Substitutions in a minibinder against a SnoaL-like protein

An arginine that reaches from a strand to hydrogen-bond with the binder's backbone is the most distinctive residue of this site, which also spans a helix and nearby loops. The target is a SnoaL-like domain-containing protein from Actinomycetes, possibly a single domain of it, and the binder has 66 residues. All structures and binding changes here are computed predictions, not observations.

Target sequence: MTQEELLAVANAYVECYNSDDLATMKTLMSEDVEVTHHNRGVHRIGRDIVFAGKEGAAAVIPDKHFRDRRRIVAFDDVVLIEHTWAATAKADMPGFAKAGESIELELCTVMTIQDGKIVKYDDYG

Starting binder, the first lead: MSELLEKVKERVKEVFNITEEEALQYVVAFIYLKVAEGINSIDEFIEYVSKYSDEEVIKEAVEYIV

The predicted pose of the binder on its target:
């Protein structure tokens, strides 16, 4: 894949994430996608498992979004993004946030992309 | 939210006499338990959370979704 094609997939994912377009977002991930949130010790394998979690997230953090992109780089089969993740908790989320709390994470998001689909999603922050 | 999740929310508000905000925690737990325990109906869900500590289940569910 060209750098332009890699960037297109990564940008489409962020756009779908921010608009809560789960149907389109699913088309951007492989069936056996591996997702790791390294600083929180979260690791999931499988598109169905990942997207069940995203439906649950929409219930309590419906305003979740990426913002303030500082960098995007494509190399080999990888896209790296430096950006902020933000949300406001609608209810207590034990171990994560209290109701009404604004949450911000400064993330480095790394997507491995093969055949036009995200096969591995890693974030650090 | 899906029609099913809205039904879960309204059902738990009624059964447990809780606020909408508190009910959202149970919606998250329902999503998690469908995957983790194979719970597929609202009645099964209510029975499950009535037997076990709902605080621990909700915490596990939050870890799952974030």
């Amino acid at each position: 894949m060209t750098q332009e094609e890699l960037l297109a997939v990564a940008n489409a994912y962020v756009e779908c994430y921010n608009s809560d377009d789960l149907a389109t977002m699913k088309t951007l991930m492989s069936e056996d996608v591996e997702v790791t949130h390294h600083n929180r010790g979260v690791h999931r394998i499988g598109r169905d498992i990942v997207f069940a979690g995203k439906e649950g997230a929409a219930a309590v953090i419906p305003d979740k979004h990426f913002r303030d992109r500082r960098r995007i780089v494509a190399f080999d089969d990888v896209v790296l993004i430096e950006h902020t993740w933000a949300a406001t908790a609608k209810a207590d989320m034990p171990g994560f946030a209290k109701a009404g709390e604004s949450i911000e994470l400064e993330l480095c998001t790394v997507m491995t992309i093969q055949d036009g689909k995200i096969v591995k999603y890693d974030d650090y922050g | 939210m899906s029609e099913l999740l809205e039904k879960v929310k309204e059902r738990v508000k009624e059964v447990f006499n809780i606020t909408e905000e508190e009910a959202l925690q149970y919606v998250v737990a329902f999503i998690y338990l469908k995957v983790a325990e194979g719970i597929n109906s609202i009645d099964e869900f209510i029975e499950y959370v009535s037997k076990y500590s709902d605080e621990e289940v909700i915490k596990e569910a939050v870890e799952y979704i974030v």

Step 1. Glutamate 21 to alanine is paired with glutamate 63 to asparagine. Glu21 rests on the target's Ala91, near the like charge of Asp92, while the backbone of Glu63 bonds to the target's arginine, Arg44. The variant comes out behind in the prediction. It has no reliable pose, so neither substitution can be singled out.

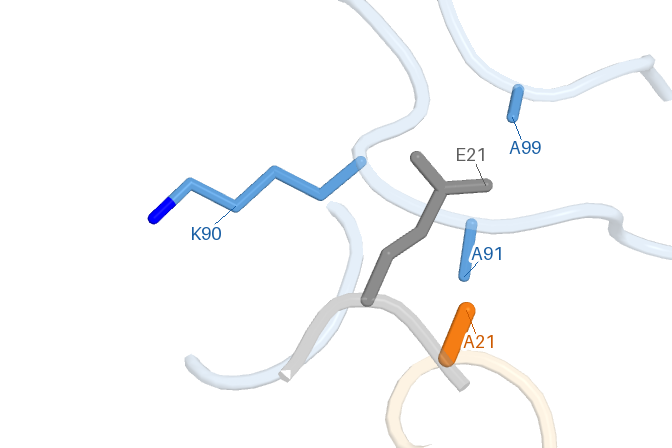
Glutamate 21 to alanine, with the old side chain gray, the new one orange, and target Lys90, Ala91 and Ala99 blue. Each close-up shows one of several predicted models, with close polar atoms joined by dashes; only those that persist from model to model count as bonds in the text.

Step 2. The binder changes glutamate 21 to isoleucine, beside the target's Ala91, and valine 28 to threonine, where valine contacts the target's Val60. Predicted affinity is lower, and the placement is uncertain. A hydroxyl may suit nonpolar Val60 poorly, though losing Glu21 could also matter.

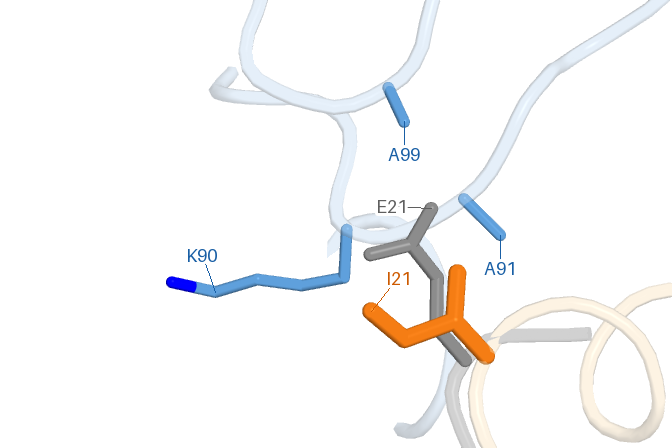
Glutamate 21 to isoleucine, with target Lys90, Ala91 and Ala99.

Step 3. Lysine 59 to glutamate accompanies tyrosine 64 to arginine. Lys59 touches the target's Pro94, while Tyr64 lies against its Arg44, Ile49, Ala52 and Gly53, with hydrogen bonds as well. The pair is predicted to bind far worse, with no dependable pose. Trading a well-packed ring for a positive charge near Arg44 is a plausible cause, but is not tested alone.

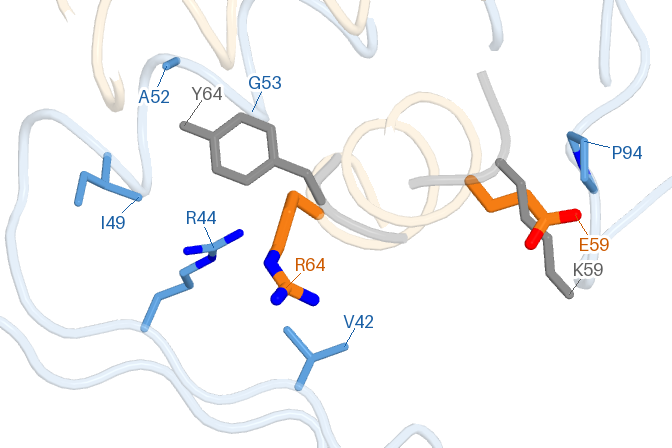
Tyrosine 64 to arginine and lysine 59 to glutamate, with target Arg44, Ile49, Ala52, Gly53 and Pro94.

Step 4. The sole substitution is isoleucine 65 to aspartate, at a residue covering the target's Gly53, Gly56 and Ala57. It scores far below the current lead in the prediction, and no clear pose emerges. These small, uncharged residues probably offer a carboxylate little in return for the water it sheds.

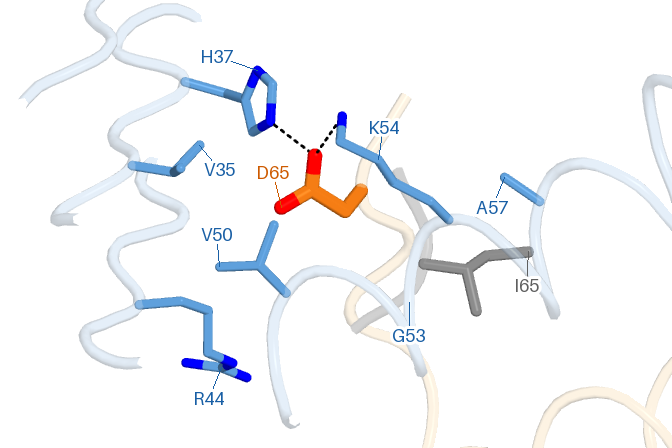
Isoleucine 65 to aspartate, with target His37, Arg44, Gly53, Lys54 and Ala57.

Step 5. Leucine 5 to alanine is combined with glutamine 25 to phenylalanine. Leu5 leans on the target's Glu55, and Gln25 hydrogen-bonds to the backbone of its Asp92. The design comes out ahead in the prediction and becomes the current lead. Ala5 makes no lasting contact, but Phe25 meets the target's Val60, Ala91, Asp92 and Met93. The binder's Glu21 takes over the bond to Asp92, and its Tyr32 reaches the target's Ile49. Covering the nonpolar patch at Val60 may explain the gain, though the substitutions are not separated.

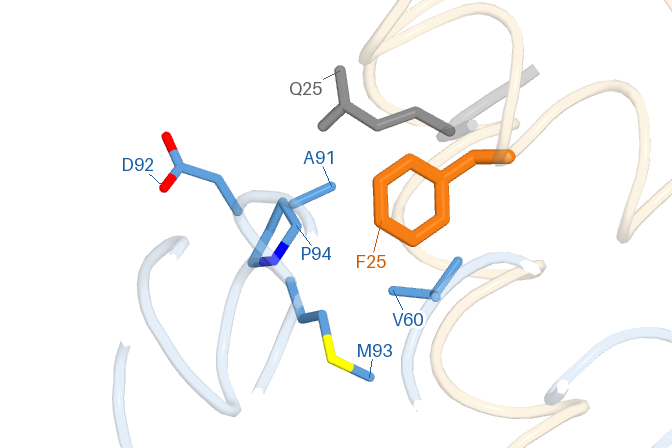
Glutamine 25 to phenylalanine, with target Val60, Ala91, Asp92, Met93 and Pro94.

Step 6. Phenylalanine 25 to tryptophan alters the ring on that patch, and tyrosine 32 to isoleucine replaces the ring on the target's Ile49. Predicted affinity is essentially unchanged, and the current lead stays. Trp25 retains the target's Val60 and Met93 and bonds to its Asp92 backbone, while Ile32 only grazes the surface. Both may be tolerated, or their effects may cancel.

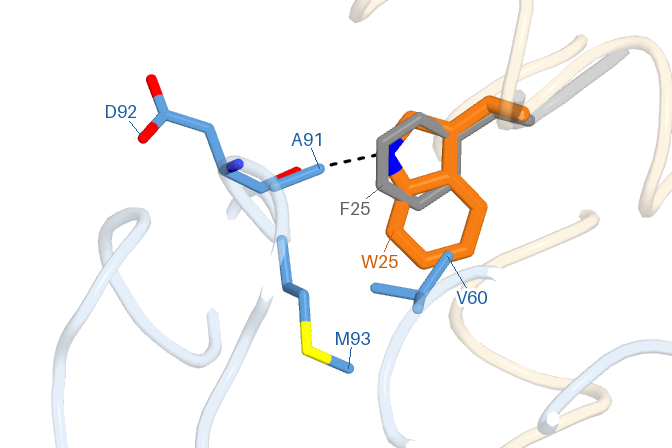
Phenylalanine 25 to tryptophan, with target Val60, Ala91, Asp92 and Met93.

Step 7. This step joins phenylalanine 25 to methionine, alanine 29 to valine and phenylalanine 45 to leucine. Of the old residues, only Phe25 steadily touches the target, around Val60 and Met93. The variant is predicted to bind worse. Met25 reaches only the target's Ala91, and the binder's Glu21 loses its hydrogen bond. Leaving Val60 may be costly, but the other substitutions could disturb the binder's own packing.

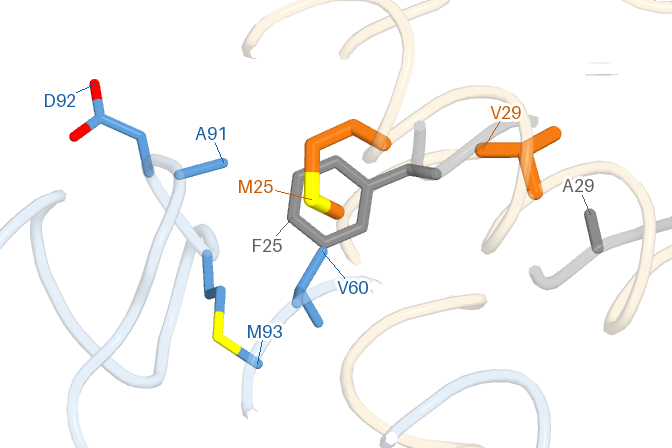
Phenylalanine 25 to methionine and alanine 29 to valine, with target Val60, Ala91, Asp92 and Met93.

Step 8. Glutamate 21 to asparagine and phenylalanine 25 to aspartate both affect residues that contact the target's Ala91 and Asp92. Predicted affinity is far lower, and the binder cannot be placed reliably. Asp25 would bring a charge to a largely nonpolar patch beside the acidic Asp92, a likely penalty, although Asn21 may contribute.

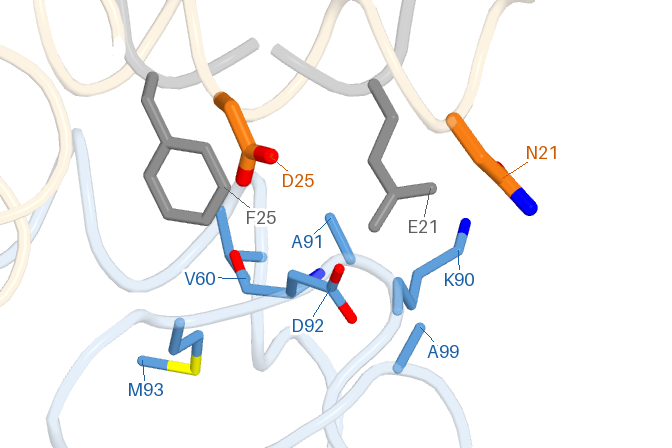
Phenylalanine 25 to aspartate and glutamate 21 to asparagine, with target Val60, Ala91, Asp92 and Met93.

Step 9. Isoleucine 31 to lysine comes with isoleucine 65 to leucine. Ile31 sits on the target's Ala52 and Glu55, and Ile65 on its Gly56, Ala57, Val60 and Met93. The prediction puts this pair behind the current lead. Lys31 merely brushes the helix, forming no salt bridge with Glu55, and Leu65 loses Met93. Looser packing at either position could be responsible.

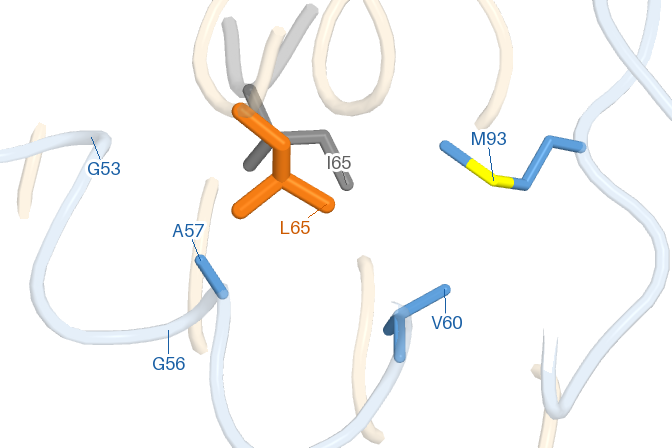
Isoleucine 65 to leucine, with target Gly56, Ala57, Val60 and Met93.

Step 10. Valine 35 to arginine replaces a side chain nestled against the target's Asp48, Ile49 and Ala52. The design is predicted to bind worse. Arg35 keeps only Ile49 and does not pair with Asp48, suggesting that a compact fit matters more here than an opposite charge.

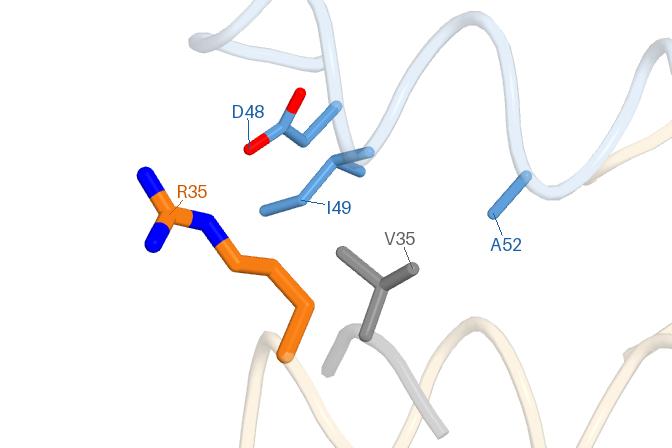
Valine 35 to arginine, with target Asp48, Ile49 and Ala52.

Step 11. The substitutions are lysine 7 to glutamate, isoleucine 58 to alanine and valine 66 to aspartate. Lys7 has no steady partner, Ile58 touches the target's Pro94, and Val66 contacts its Arg40 and Phe96. Predicted affinity is higher, and all three pass into the current lead. Glu7 stays off the interface and Ala58 keeps Pro94. Asp66 forms a salt bridge with the target's Lys54, a hydrogen bond with His37 and a backbone bond with Gly53, while the target's Arg40 now bonds to the backbones of the binder's Val62 and Ile65. This polar network is the likeliest source of the gain, though Asp66 is not tested alone.

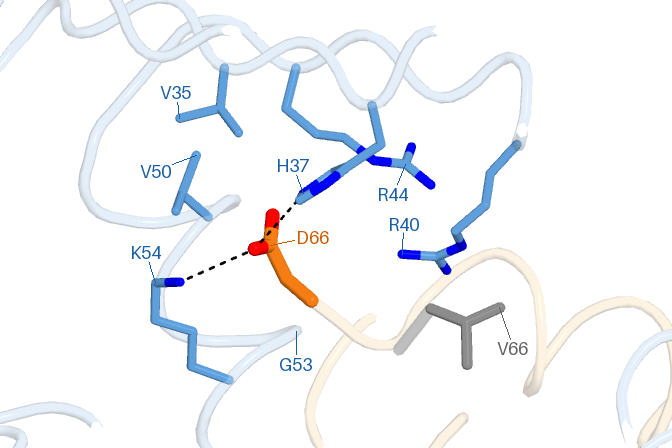
Valine 66 to aspartate, with the old binder laid onto the new pose, near target His37, Arg40, Gly53 and Lys54.

Step 12. Tyrosine 32 to valine is made with aspartate 66 to glutamine. Tyr32 now hydrogen-bonds to the target's Arg44 and lies on its Ile49, while Asp66 engages its His37 and Lys54. The variant comes out far behind in the prediction and lacks a trustworthy pose. Valine cannot supply the hydroxyl, nor glutamine the charge, and either loss may count.

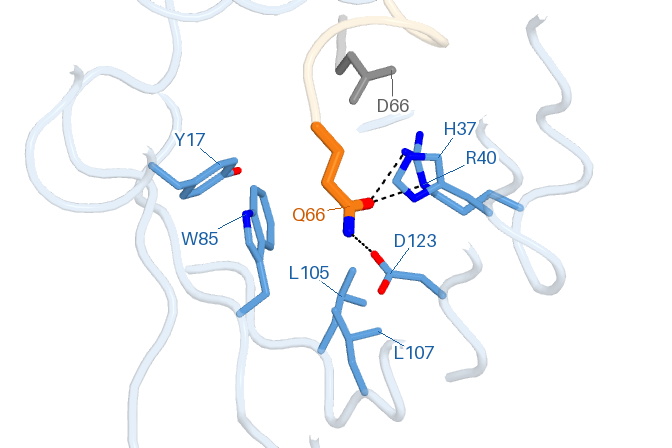
Aspartate 66 to glutamine, with target Tyr17, His37, Arg40, Trp85 and Asp123.

Step 13. Tyrosine 32 to lysine changes only the ring that meets the target's Arg44 and Ile49. Predicted binding is far worse, with no settled pose. Since isoleucine was tolerated alongside Trp25 in an earlier lead, a positive charge beside Arg44 may matter as well as the lost ring.

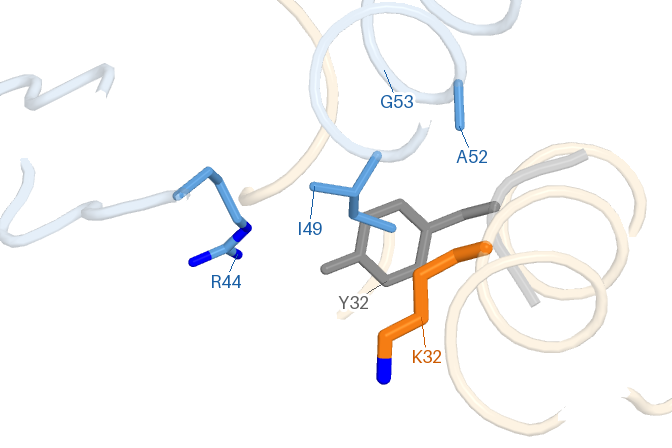
Tyrosine 32 to lysine, with target Arg44, Ile49, Ala52 and Gly53.

Step 14. Leucine 24 to valine is coupled with valine 62 to threonine. Leu24 skims the target's Ala59 and Val60, while Val62 rests on its Met93 and bonds through the backbone to its Arg40. The pair scores far below the current lead in the prediction. Val24 settles on Ala59, and Thr62 keeps Met93 but loses the Arg40 bond. That loss and a hydroxyl on a nonpolar surface may both hurt, but the effect of Val24 is not separated.

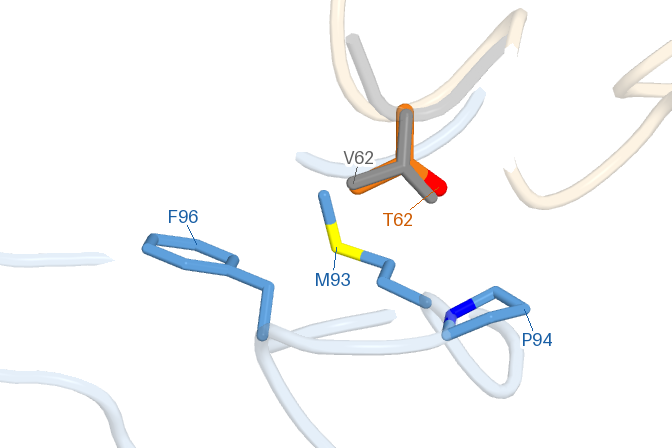
Valine 62 to threonine, with target Met93, Pro94 and Phe96.

Step 15. Valine 35 to alanine shortens the side chain on the target's Asp48, Ile49 and Ala52. Predicted affinity is much lower. Ala35 scarcely reaches the helix, and the binder's Val62 loses its bond to the target's Arg40. Together with step 10, this suggests a spot that needs filling with modest nonpolar bulk.

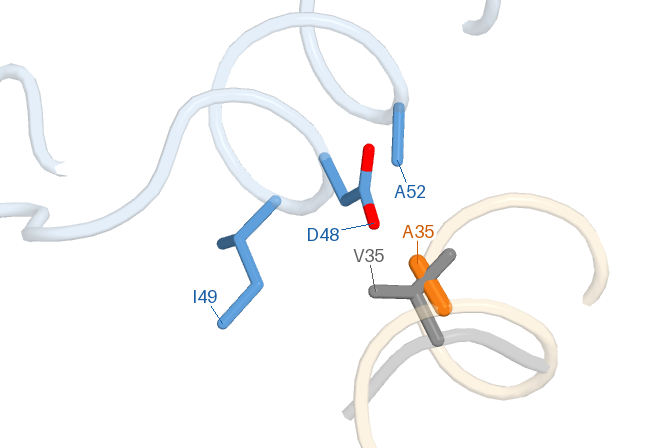
Valine 35 to alanine, with target Asp48, Ile49 and Ala52.

Step 16. Phenylalanine 25 to leucine exchanges the ring lying on the target's Val60, Ala91, Asp92 and Met93. The design comes out far ahead in the prediction and becomes the current lead. Leu25 contacts only Val60, and the binder's Ile31 regains the target's Gly56. A smaller side chain may let the helix seat better, but the contacts alone do not explain so large a gain.

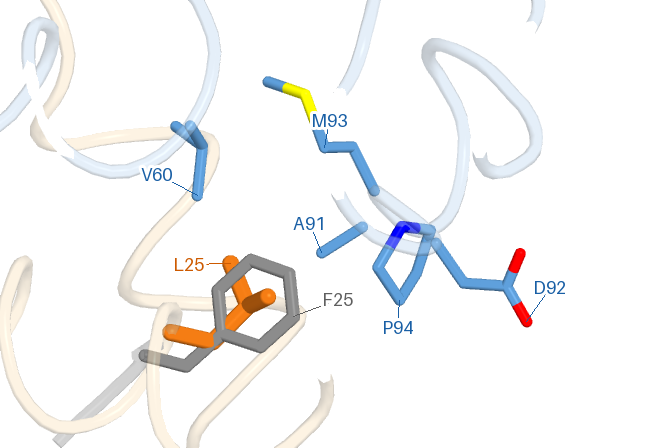
Phenylalanine 25 to leucine, with target Val60, Ala91, Asp92, Met93 and Pro94.

Step 17. Leucine 24 to valine is made alone, at a residue in light contact with the target's Ala59, Val60, Lys90 and Ala91. It is predicted to bind worse. Val24 presses on Ala59 and Val60, but the binder's Ile31 loses the target's Gly56. Valine's branching near the backbone may shift or weaken the helix.

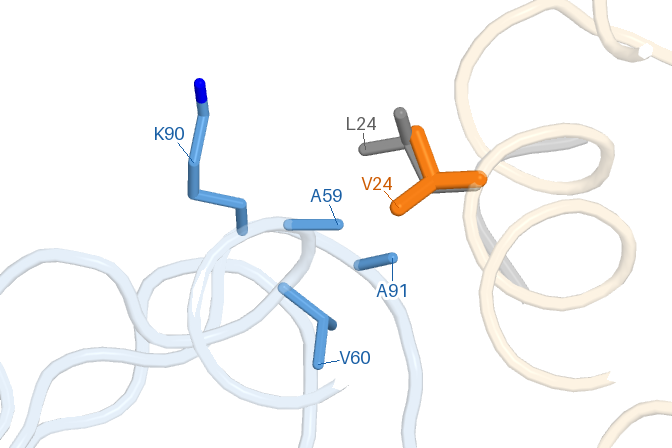
Leucine 24 to valine, with target Ala59, Val60, Lys90 and Ala91.

The best design is that of step 16, carrying Ala5, Glu7, Leu25, Ala58 and Asp66. Its interface is modelled with confidence, and its predicted affinity is far higher than at the start.

Final binder: MSELAEEVKERVKEVFNITEEEALLYVVAFIYLKVAEGINSIDEFIEYVSKYSDEEVAKEAVEYID

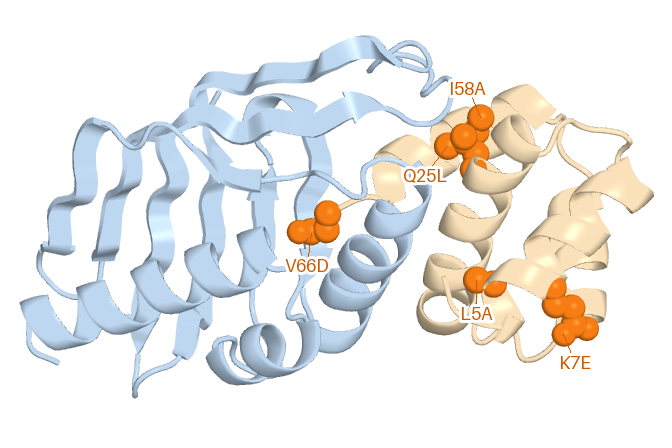
The final complex, with the target pale blue, the binder pale orange, and side chains that differ from the start as orange spheres.

The predictions favor a binder that covers the target's helix with medium-sized nonpolar side chains: Leu25 and Val28 on Val60, Ile31 on Ala52 and Gly56, Val35 on Ile49 and Ala52, and Ile65 on Ala57. The binder's Val62 does the same on the target's Met93 and Phe96, and leucine is preferred to valine at binder position 24. Polar groups are favored where they find partners: the binder's Asp66 with His37 and Lys54, its Tyr32 with Arg44, its Glu21 with the Asp92 backbone, and its own backbone with Arg40 and Arg44.

The predictions disfavor aspartate at binder position 65, lysine at 32, and either alanine or arginine at 35. Combined substitutions warn, less firmly, against charges at 25, 31 and 64 and threonine at 28 and 62. A nearby opposite charge does not ensure a salt bridge, and a larger side chain with more contacts need not raise predicted affinity.